# Fitting a minibinder to a methionine-rich surface

Methionine is the signature residue of this site. Its flexible, nonpolar side chain recurs across the strands and helices of the target, a DUF4412 domain-containing protein from Devosia, forming a surface that can mould itself around a partner.

The target sequence: MRIATLAALSAIAFTAPAQADCLADLKSVLTGSLTGGPYVMELVSDDMTMTAEVVPPASIHATTHIGGATQEMTVHDGKAWMQMGGAWTAMPDSMAAQMTAGISGAAGMIDQVAGAECLGSQNFEGKDYLAFKYDFAMAGVESSSTLYADPATKLPLLILGTSTAAGKTTATRATYRYDPSVTVSAPM

The starting binder, a helical miniprotein of 63 residues: MTFIEFVEKKFPEVKELHPEAYEEMKALGEDSDKFLAENGATDENKERLFMVLFFVYRFSRAI

Every structure and binding effect described here is computed rather than measured. Each variant is built on the best design so far, called the current lead, and compared with it. Mutations are always in the binder.

## Glutamate in place of Asp31, histidine in place of Phe55

Asp31, in the binder's third helix, hydrogen-bonds to the target's Ser94 and Gln98 and touches Met95. Phe55, in the fourth helix, rests on the target's Leu43, Met48 and Met50. Introduced into the starting design, the two mutations produce a predicted gain in binding.

Glu31 keeps the contacts with Ser94 and Met95 but gives up Gln98, while His55 offers a smaller, more polar ring to the same partners as before. Elsewhere, the binder's Lys10 and Pro12 reach the target's Lys168, and Leu17 meets its Met138. These additions may contribute, but neither mutation can be credited alone. Both are carried forward.

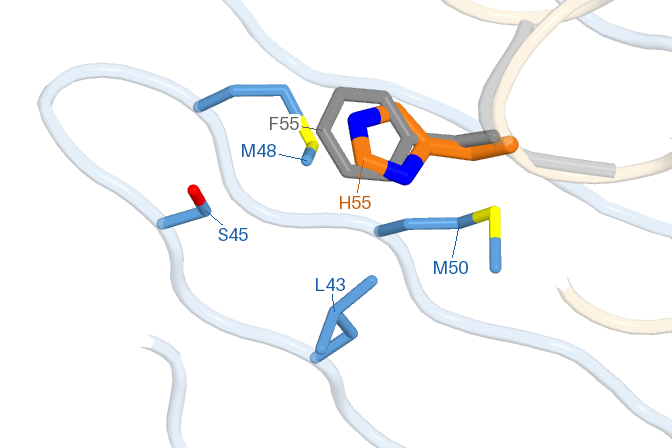
Histidine in place of Phe55 near the target's Leu43, Met48 and Met50, with the old side chain gray, the new one orange and target residues blue. In every panel, a dashed line is a polar contact in that particular model; some don't hold up in repeat predictions, and the text doesn't count them.

## Glutamate in place of Leu28, phenylalanine in place of Leu49

Leu28, in the third helix, lies against the target's Met95 and Gln98. Leu49, in the fourth, contacts the target's Gln71, Met82 and Met84. If these mutations go ahead, the current lead is expected to remain the better binder.

Phe49 settles among the target's Met73, Met82, Met91, Met95 and Met99, but Glu28 only grazes Gln98. The binder moves, losing its recently acquired contacts with Lys168 and Met138. A charge may be a poor substitute for leucine beside methionine, though the ring could also be responsible. The pair is dropped.

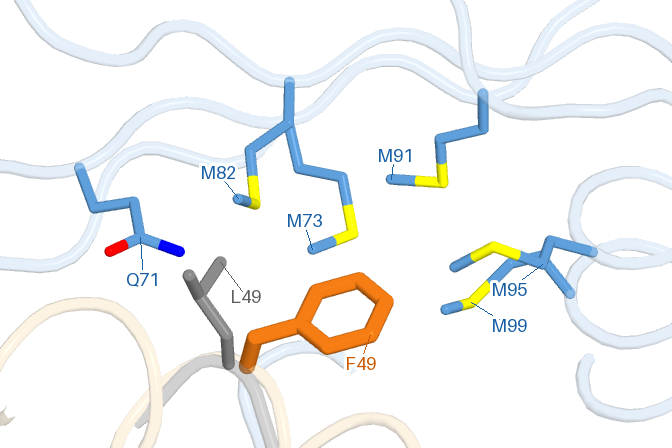
Phenylalanine in place of Leu49 near the target's Gln71, Met73, Met82 and Met95, with the old binder overlaid on the new pose.

## Tyrosine in place of His18

His18 sits in a binder loop and only brushes the target's Met138. Taken alone, the tyrosine variant may well bind about as tightly as the current lead, according to the prediction.

The longer ring finds the target's Met109, but this nonpolar contact apparently adds little. The lead keeps histidine.

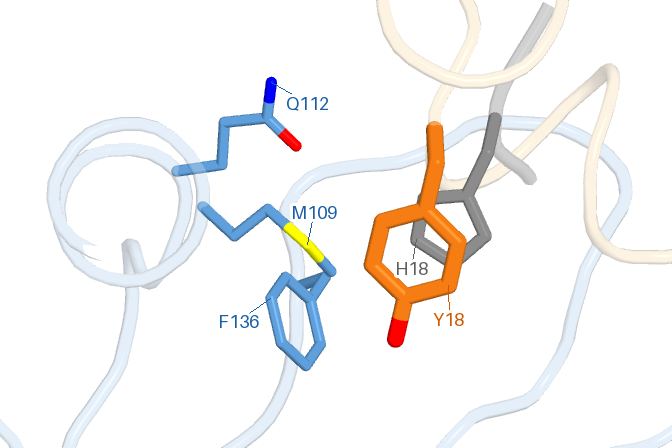
Tyrosine in place of His18, shown with the target's Met109, Gln112 and Phe136.

## Glutamine in place of Leu28

Leu28 still rests on the target's Met95 and Gln98. With glutamine here, predicted binding is far down against the current lead.

Gln28 leaves Met95 and scarcely reaches Gln98. Again the binder shifts, and the contacts made by its Lys10, Pro12 and Leu17 disappear. Since both a neutral amide and an acid lose Met95, the likely problem is the removal of leucine's nonpolar bulk. Leu28 stays.

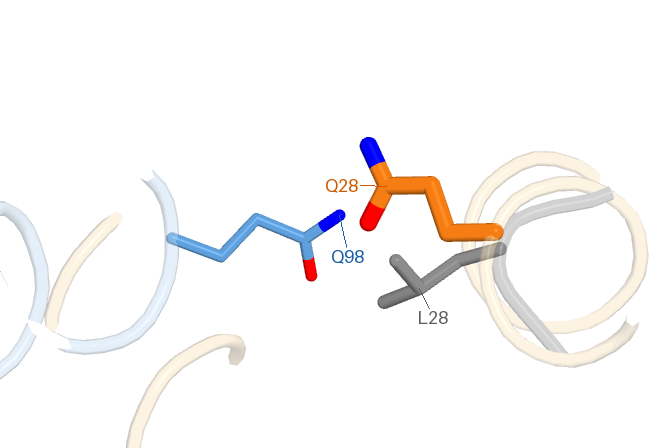
Glutamine in place of Leu28 beside the target's Gln98, with the old binder overlaid on the new pose.

## Glutamine in place of Arg61

Arg61, at the end of the fourth helix, lies against the target's Gly102. If the binder is given glutamine here, it is predicted to bind much as before.

Gln61 touches the target's Met109 instead, and a few small contacts come and go elsewhere. Arginine's charge seems dispensable, but removing it brings no advantage, so the lead is unchanged.

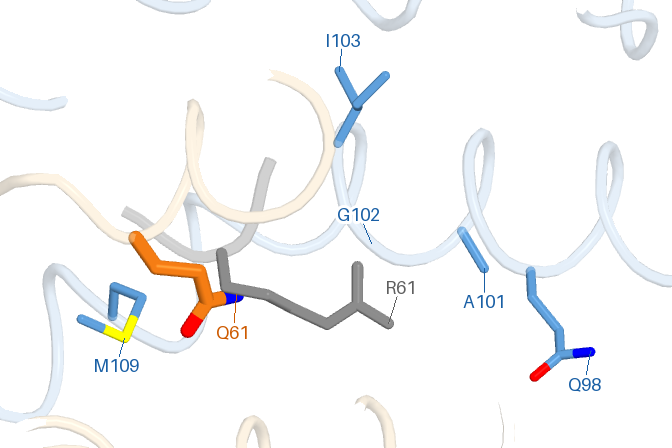
Glutamine in place of Arg61, shown with the target's Gly102, Ile103 and Met109.

## Phenylalanine in place of Leu17

Leu17, in the second helix, contacts the target's Met138 and Val141. Owing to this mutation, the modelled complex strengthens.

Phe17 spreads across the target's Ala139, Glu142, Ser143, Thr164 and Ala165. Nearby, the binder's Pro12 gains Ala165 and His18 gains the target's Phe136. A broad, flat ring plausibly covers this patch of mostly small side chains better than leucine can. Phe17 joins the lead.

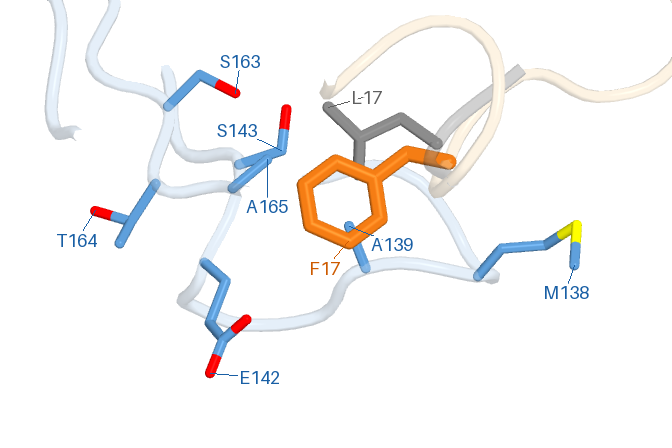
Phenylalanine in place of Leu17, shown with the target's Met138, Ala139, Glu142, Ser143, Thr164 and Ala165.

## Isoleucine in place of Pro19, leucine in place of Phe35

Pro19 begins the third helix and touches the target's Met138. Further along, Phe35 nestles among the target's Met82, Met84, Thr89, Ala90, Met91, Pro92 and Met95. Introduced into the current lead, the pair produces a large predicted loss in binding.

The variant cannot be placed reliably on the target, so there are no new contacts to interpret. Leucine may underfill the space around the ring, or losing proline may disturb the start of the helix. Neither mutation is kept.

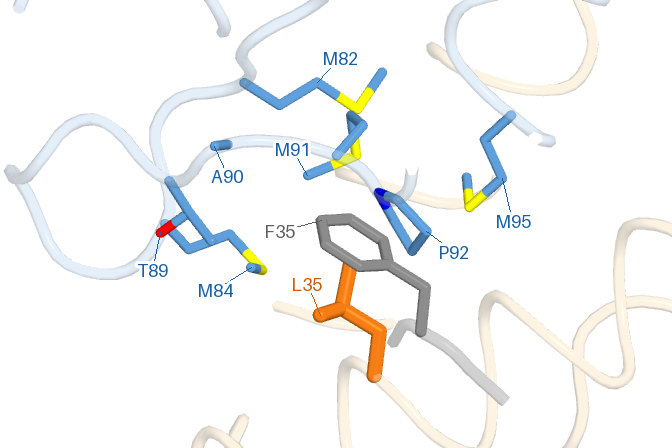
Leucine in place of Phe35, shown with the target's Met82, Met84, Thr89, Met91, Pro92 and Met95.

## Tyrosine in place of His18, alongside Phe17

With Phe17 as its neighbour, the loop residue His18 now lies against the target's Phe136. If tyrosine goes in here, the current lead is predicted to be outperformed.

Tyr18 hydrogen-bonds to the target's Asp47. The binder repositions, bringing its Glu16 and Phe17 onto the target's Ala166, and Phe17 onto Lys168 as well. The same mutation made no difference beside Leu17, which suggests that Phe17 helps bring the acid within tyrosine's reach. A mutation's value can depend on its neighbours. Tyr18 is carried forward.

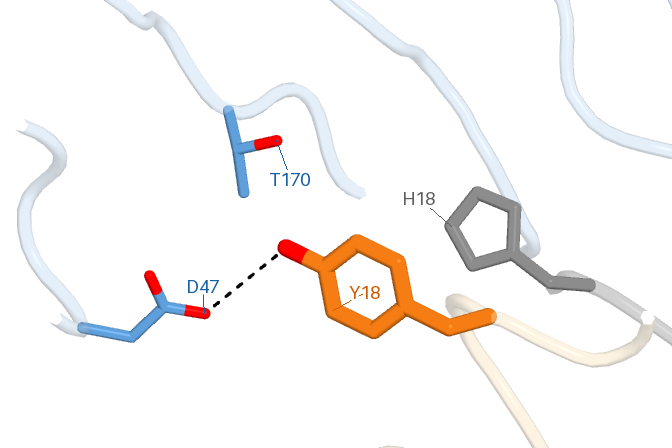
Tyrosine in place of His18 near the target's Asp47 and Thr170, with the old binder overlaid on the new pose.

## Isoleucine in place of Ser32, tryptophan in place of Val52

Ser32, in the third helix, skims the target's Met95. Val52, in the fourth, is surrounded by the target's Gln71, Met73, Met82, Met91 and Met99. The double variant may well bind far less tightly than the current lead, the prediction indicates.

Ile32 makes fuller contact with Met95. Trp52 hydrogen-bonds to the target's Thr64 and keeps Met73 and Met99, but leaves its other partners. The binder shifts, pulling its second helix off Ala166 and Lys168. Tryptophan may be too bulky to sit as valine does, although isoleucine could share the blame. Both are dropped.

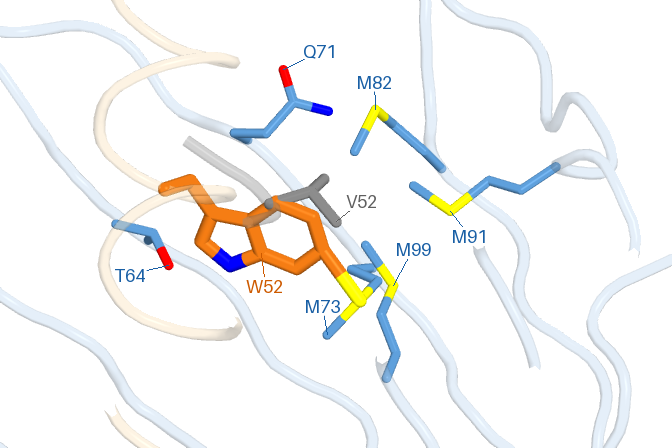
Tryptophan in place of Val52, shown with the target's Thr64, Gln71, Met73, Met82, Met91 and Met99.

## Tryptophan in place of both Phe11 and Val52

Phe11, in a loop, has no consistent contact with the target, while Val52 occupies the methionine cluster just described. With tryptophan at both positions, computed binding is far down against the current lead.

Trp11 also makes no lasting contact. Trp52 reaches further into the cluster and hydrogen-bonds to the backbone of the target's Trp81. However, the binder's Tyr18 loses Asp47, Phe35 loses Met95 and Asn39 loses Met84. Trp52 is never tested alone, but both pairings suggest that its bulk costs contacts elsewhere. The lead stands.

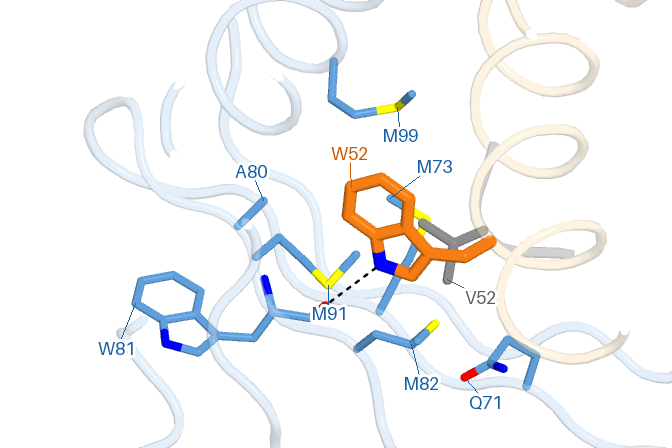
Tryptophan in place of Val52, shown with the target's Met73, Ala80, Trp81, Met82, Met91 and Met99.

## Methionine in place of Glu24

Glu24, in the third helix, makes only glancing contact with the target's Gln98. If the binder is given methionine here, it is expected to bind about as well as before.

Met24 leans more fully on Gln98, while the binder's Arg48 loses a backbone hydrogen bond to the target's Gln71. A nonpolar side chain probably earns little against this polar partner. Glu24 is retained.

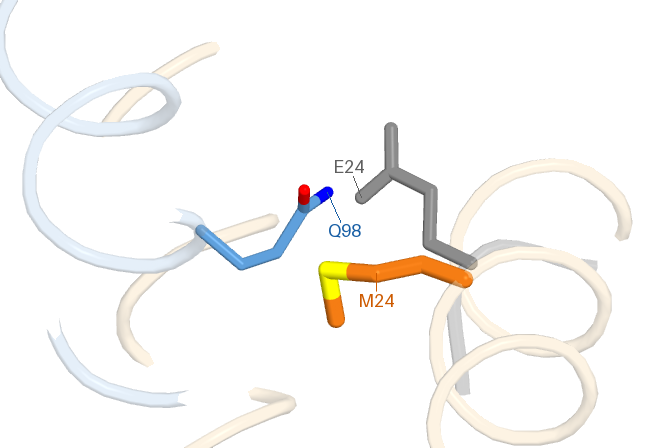
Methionine in place of Glu24 beside the target's Gln98.

## Leucine in place of both Phe50 and Phe59

Both rings belong to the fourth helix. Phe50 hardly reaches the target's Ile66, whereas Phe59 sits against its Met41, Val54, Ile60 and Ile103. Owing to the two mutations, the predicted complex weakens.

Leu50 has no dependable target contact, and Leu59 keeps only Met41 and Ile60. The binder moves, and its Glu16 and Phe17 leave Ala166. Underfilling the hydrophobic pocket at position 59 is a plausible cause, though Phe50 might also support the binder's own fold. Both phenylalanines stay.

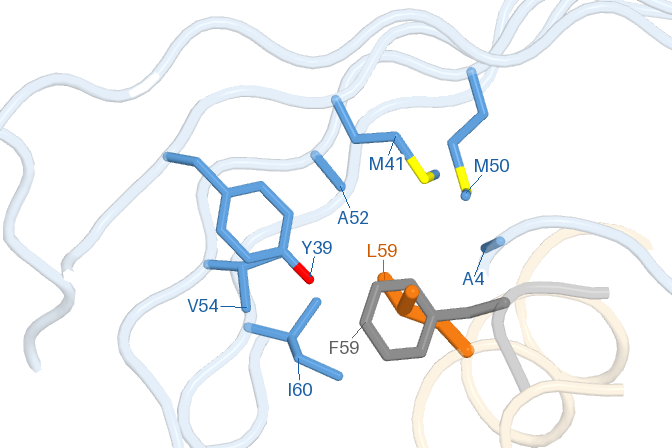
Leucine in place of Phe59, shown with the target's Tyr39, Met41, Met50, Val54 and Ile60.

## Asparagine in place of Tyr18

The loop residue Tyr18 hydrogen-bonds to the target's Asp47. Introduced into the current lead, asparagine produces a large loss in predicted binding.

Asn18 merely brushes the target's Met138, and the binder's second helix slips off Ala166 and Lys168. Asparagine can donate hydrogen bonds but, like histidine, is probably too short to reach Asp47. Tyr18 remains.

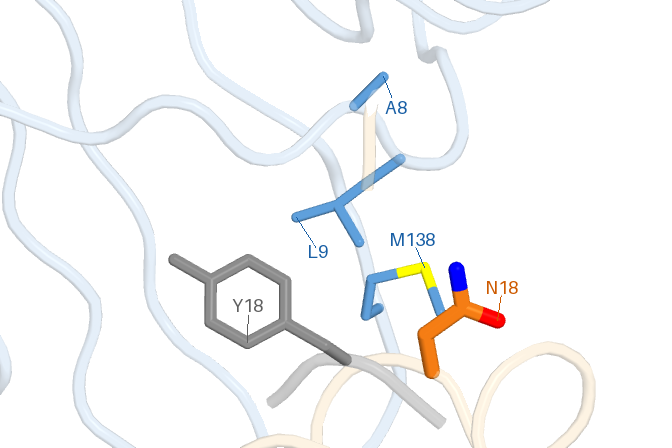
Asparagine in place of Tyr18 near the target's Ala8, Leu9 and Met138, with the old binder overlaid on the new pose.

## Tyrosine in place of Glu16, valine in place of Arg58

Glu16, in the second helix, touches the target's Ala166. Arg58, in the fourth, forms a salt bridge with the target's Asp47 and lies along Met48 and Met50. If these mutations go ahead, the current lead is predicted to stay the stronger binder.

In a shifted pose, Tyr16 meets the target's Met138, Ala139 and Val141, and Val58 meets Met109. Asp47 loses both Arg58 and Tyr18, though it gains a salt bridge with the binder's Lys10. That exchange may be a poor one, but the two mutations cannot be separated. Neither is adopted.

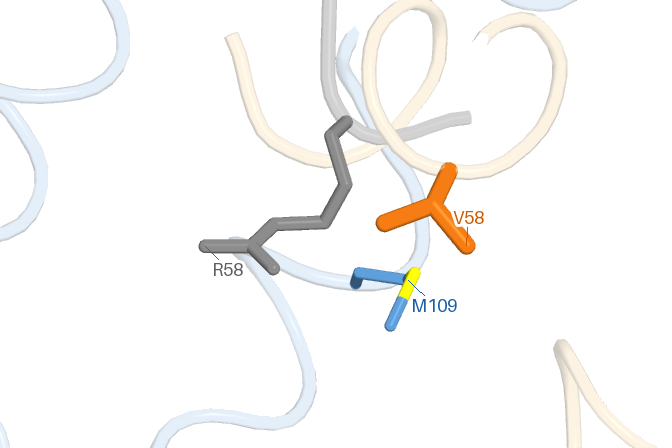
Valine in place of Arg58 near the target's Met109, with the old binder overlaid on the new pose.

## Threonine in place of Val52

Val52 contacts the target's Gln71, Met73, Met82, Met91 and Met99, and threonine swaps one of its methyl groups for a hydroxyl. Taken alone, this variant is predicted to bind far less tightly than the current lead.

Thr52 hydrogen-bonds to the target's Thr64 but abandons Met82, Met91 and Met99, and the binder shifts. Because the shape hardly changes, polarity is the likely cause. Together with the tryptophan variants, this points to a pocket suited to something both small and nonpolar. Val52 stays.

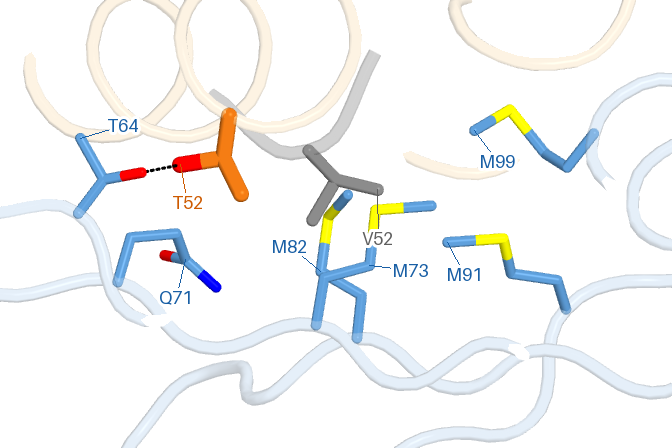
Threonine in place of Val52, shown with the target's Thr64, Gln71, Met73, Met82, Met91 and Met99.

## Isoleucine in place of Phe35

Phe35 spans the target's Met82, Met84, Thr89, Met91, Pro92 and Met95. With isoleucine here, modelled binding is sharply down against the current lead.

Ile35 keeps Thr89, Met91 and Pro92 but loses the other methionines, and the binder's Tyr18 lets go of Asp47. Being hydrophobic is apparently not enough: the ring's breadth seems to matter, which also fits the earlier variant containing Leu35. Phe35 is kept.

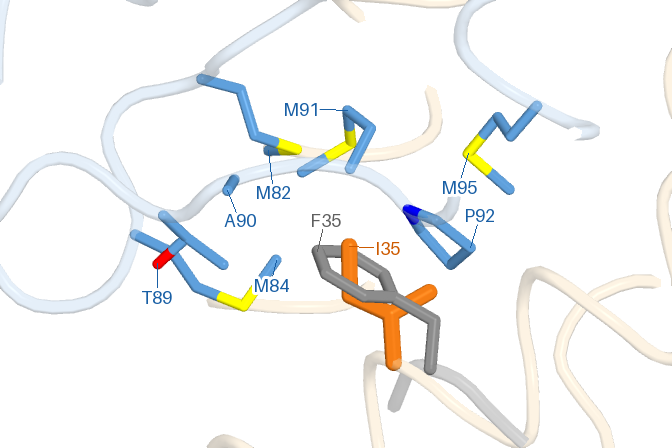
Isoleucine in place of Phe35, shown with the target's Met82, Met84, Thr89, Met91, Pro92 and Met95.

## The resulting design

The best design carries phenylalanine in place of Leu17, tyrosine in place of His18, glutamate in place of Asp31 and histidine in place of Phe55. It is predicted to bind far better than the starting binder, with a confidently modelled interface.

Its sequence: MTFIEFVEKKFPEVKEFYPEAYEEMKALGEESDKFLAENGATDENKERLFMVLFHVYRFSRAI

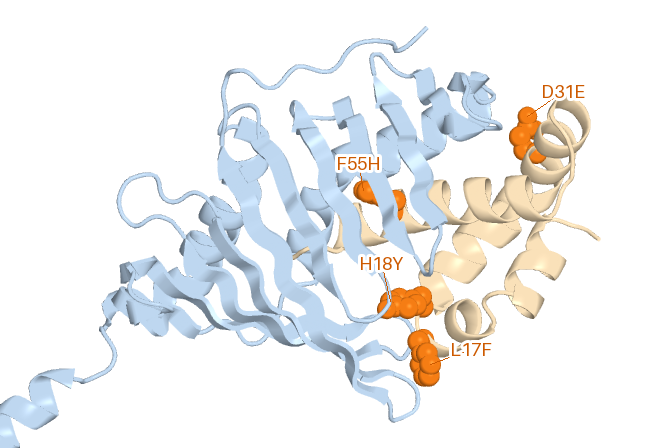
The whole final complex, with the target pale blue, the binder pale orange and the side chains that differ from the start as orange spheres.

## What this target wants from a binder

The predictions favor closely fitted nonpolar side chains against the target's methionines: a broad aromatic ring at binder position 35, a small valine at 52 and leucine at 28. Phenylalanine also appears to suit position 59, though that evidence comes from a paired mutation.

Around this core, they favor phenylalanine at 17, lying on the target's Ala165, Ala166 and Lys168, together with tyrosine at 18, reaching its Asp47. The binder's Arg58 engages the same acid and seems worth keeping. Glu31 and His55, which hydrogen-bond to the target's Ser94 and Thr64 in the final model, are supported only as a pair. The mutations tried at 24 and 61 make little difference.

The predictions argue against polar residues at 28 or 52, tryptophan at 52, smaller aliphatic side chains at 35 and a short side chain at 18. They also caution against valuing a new contact in isolation, since several variants gain one locally while losing their hold on another part of the target.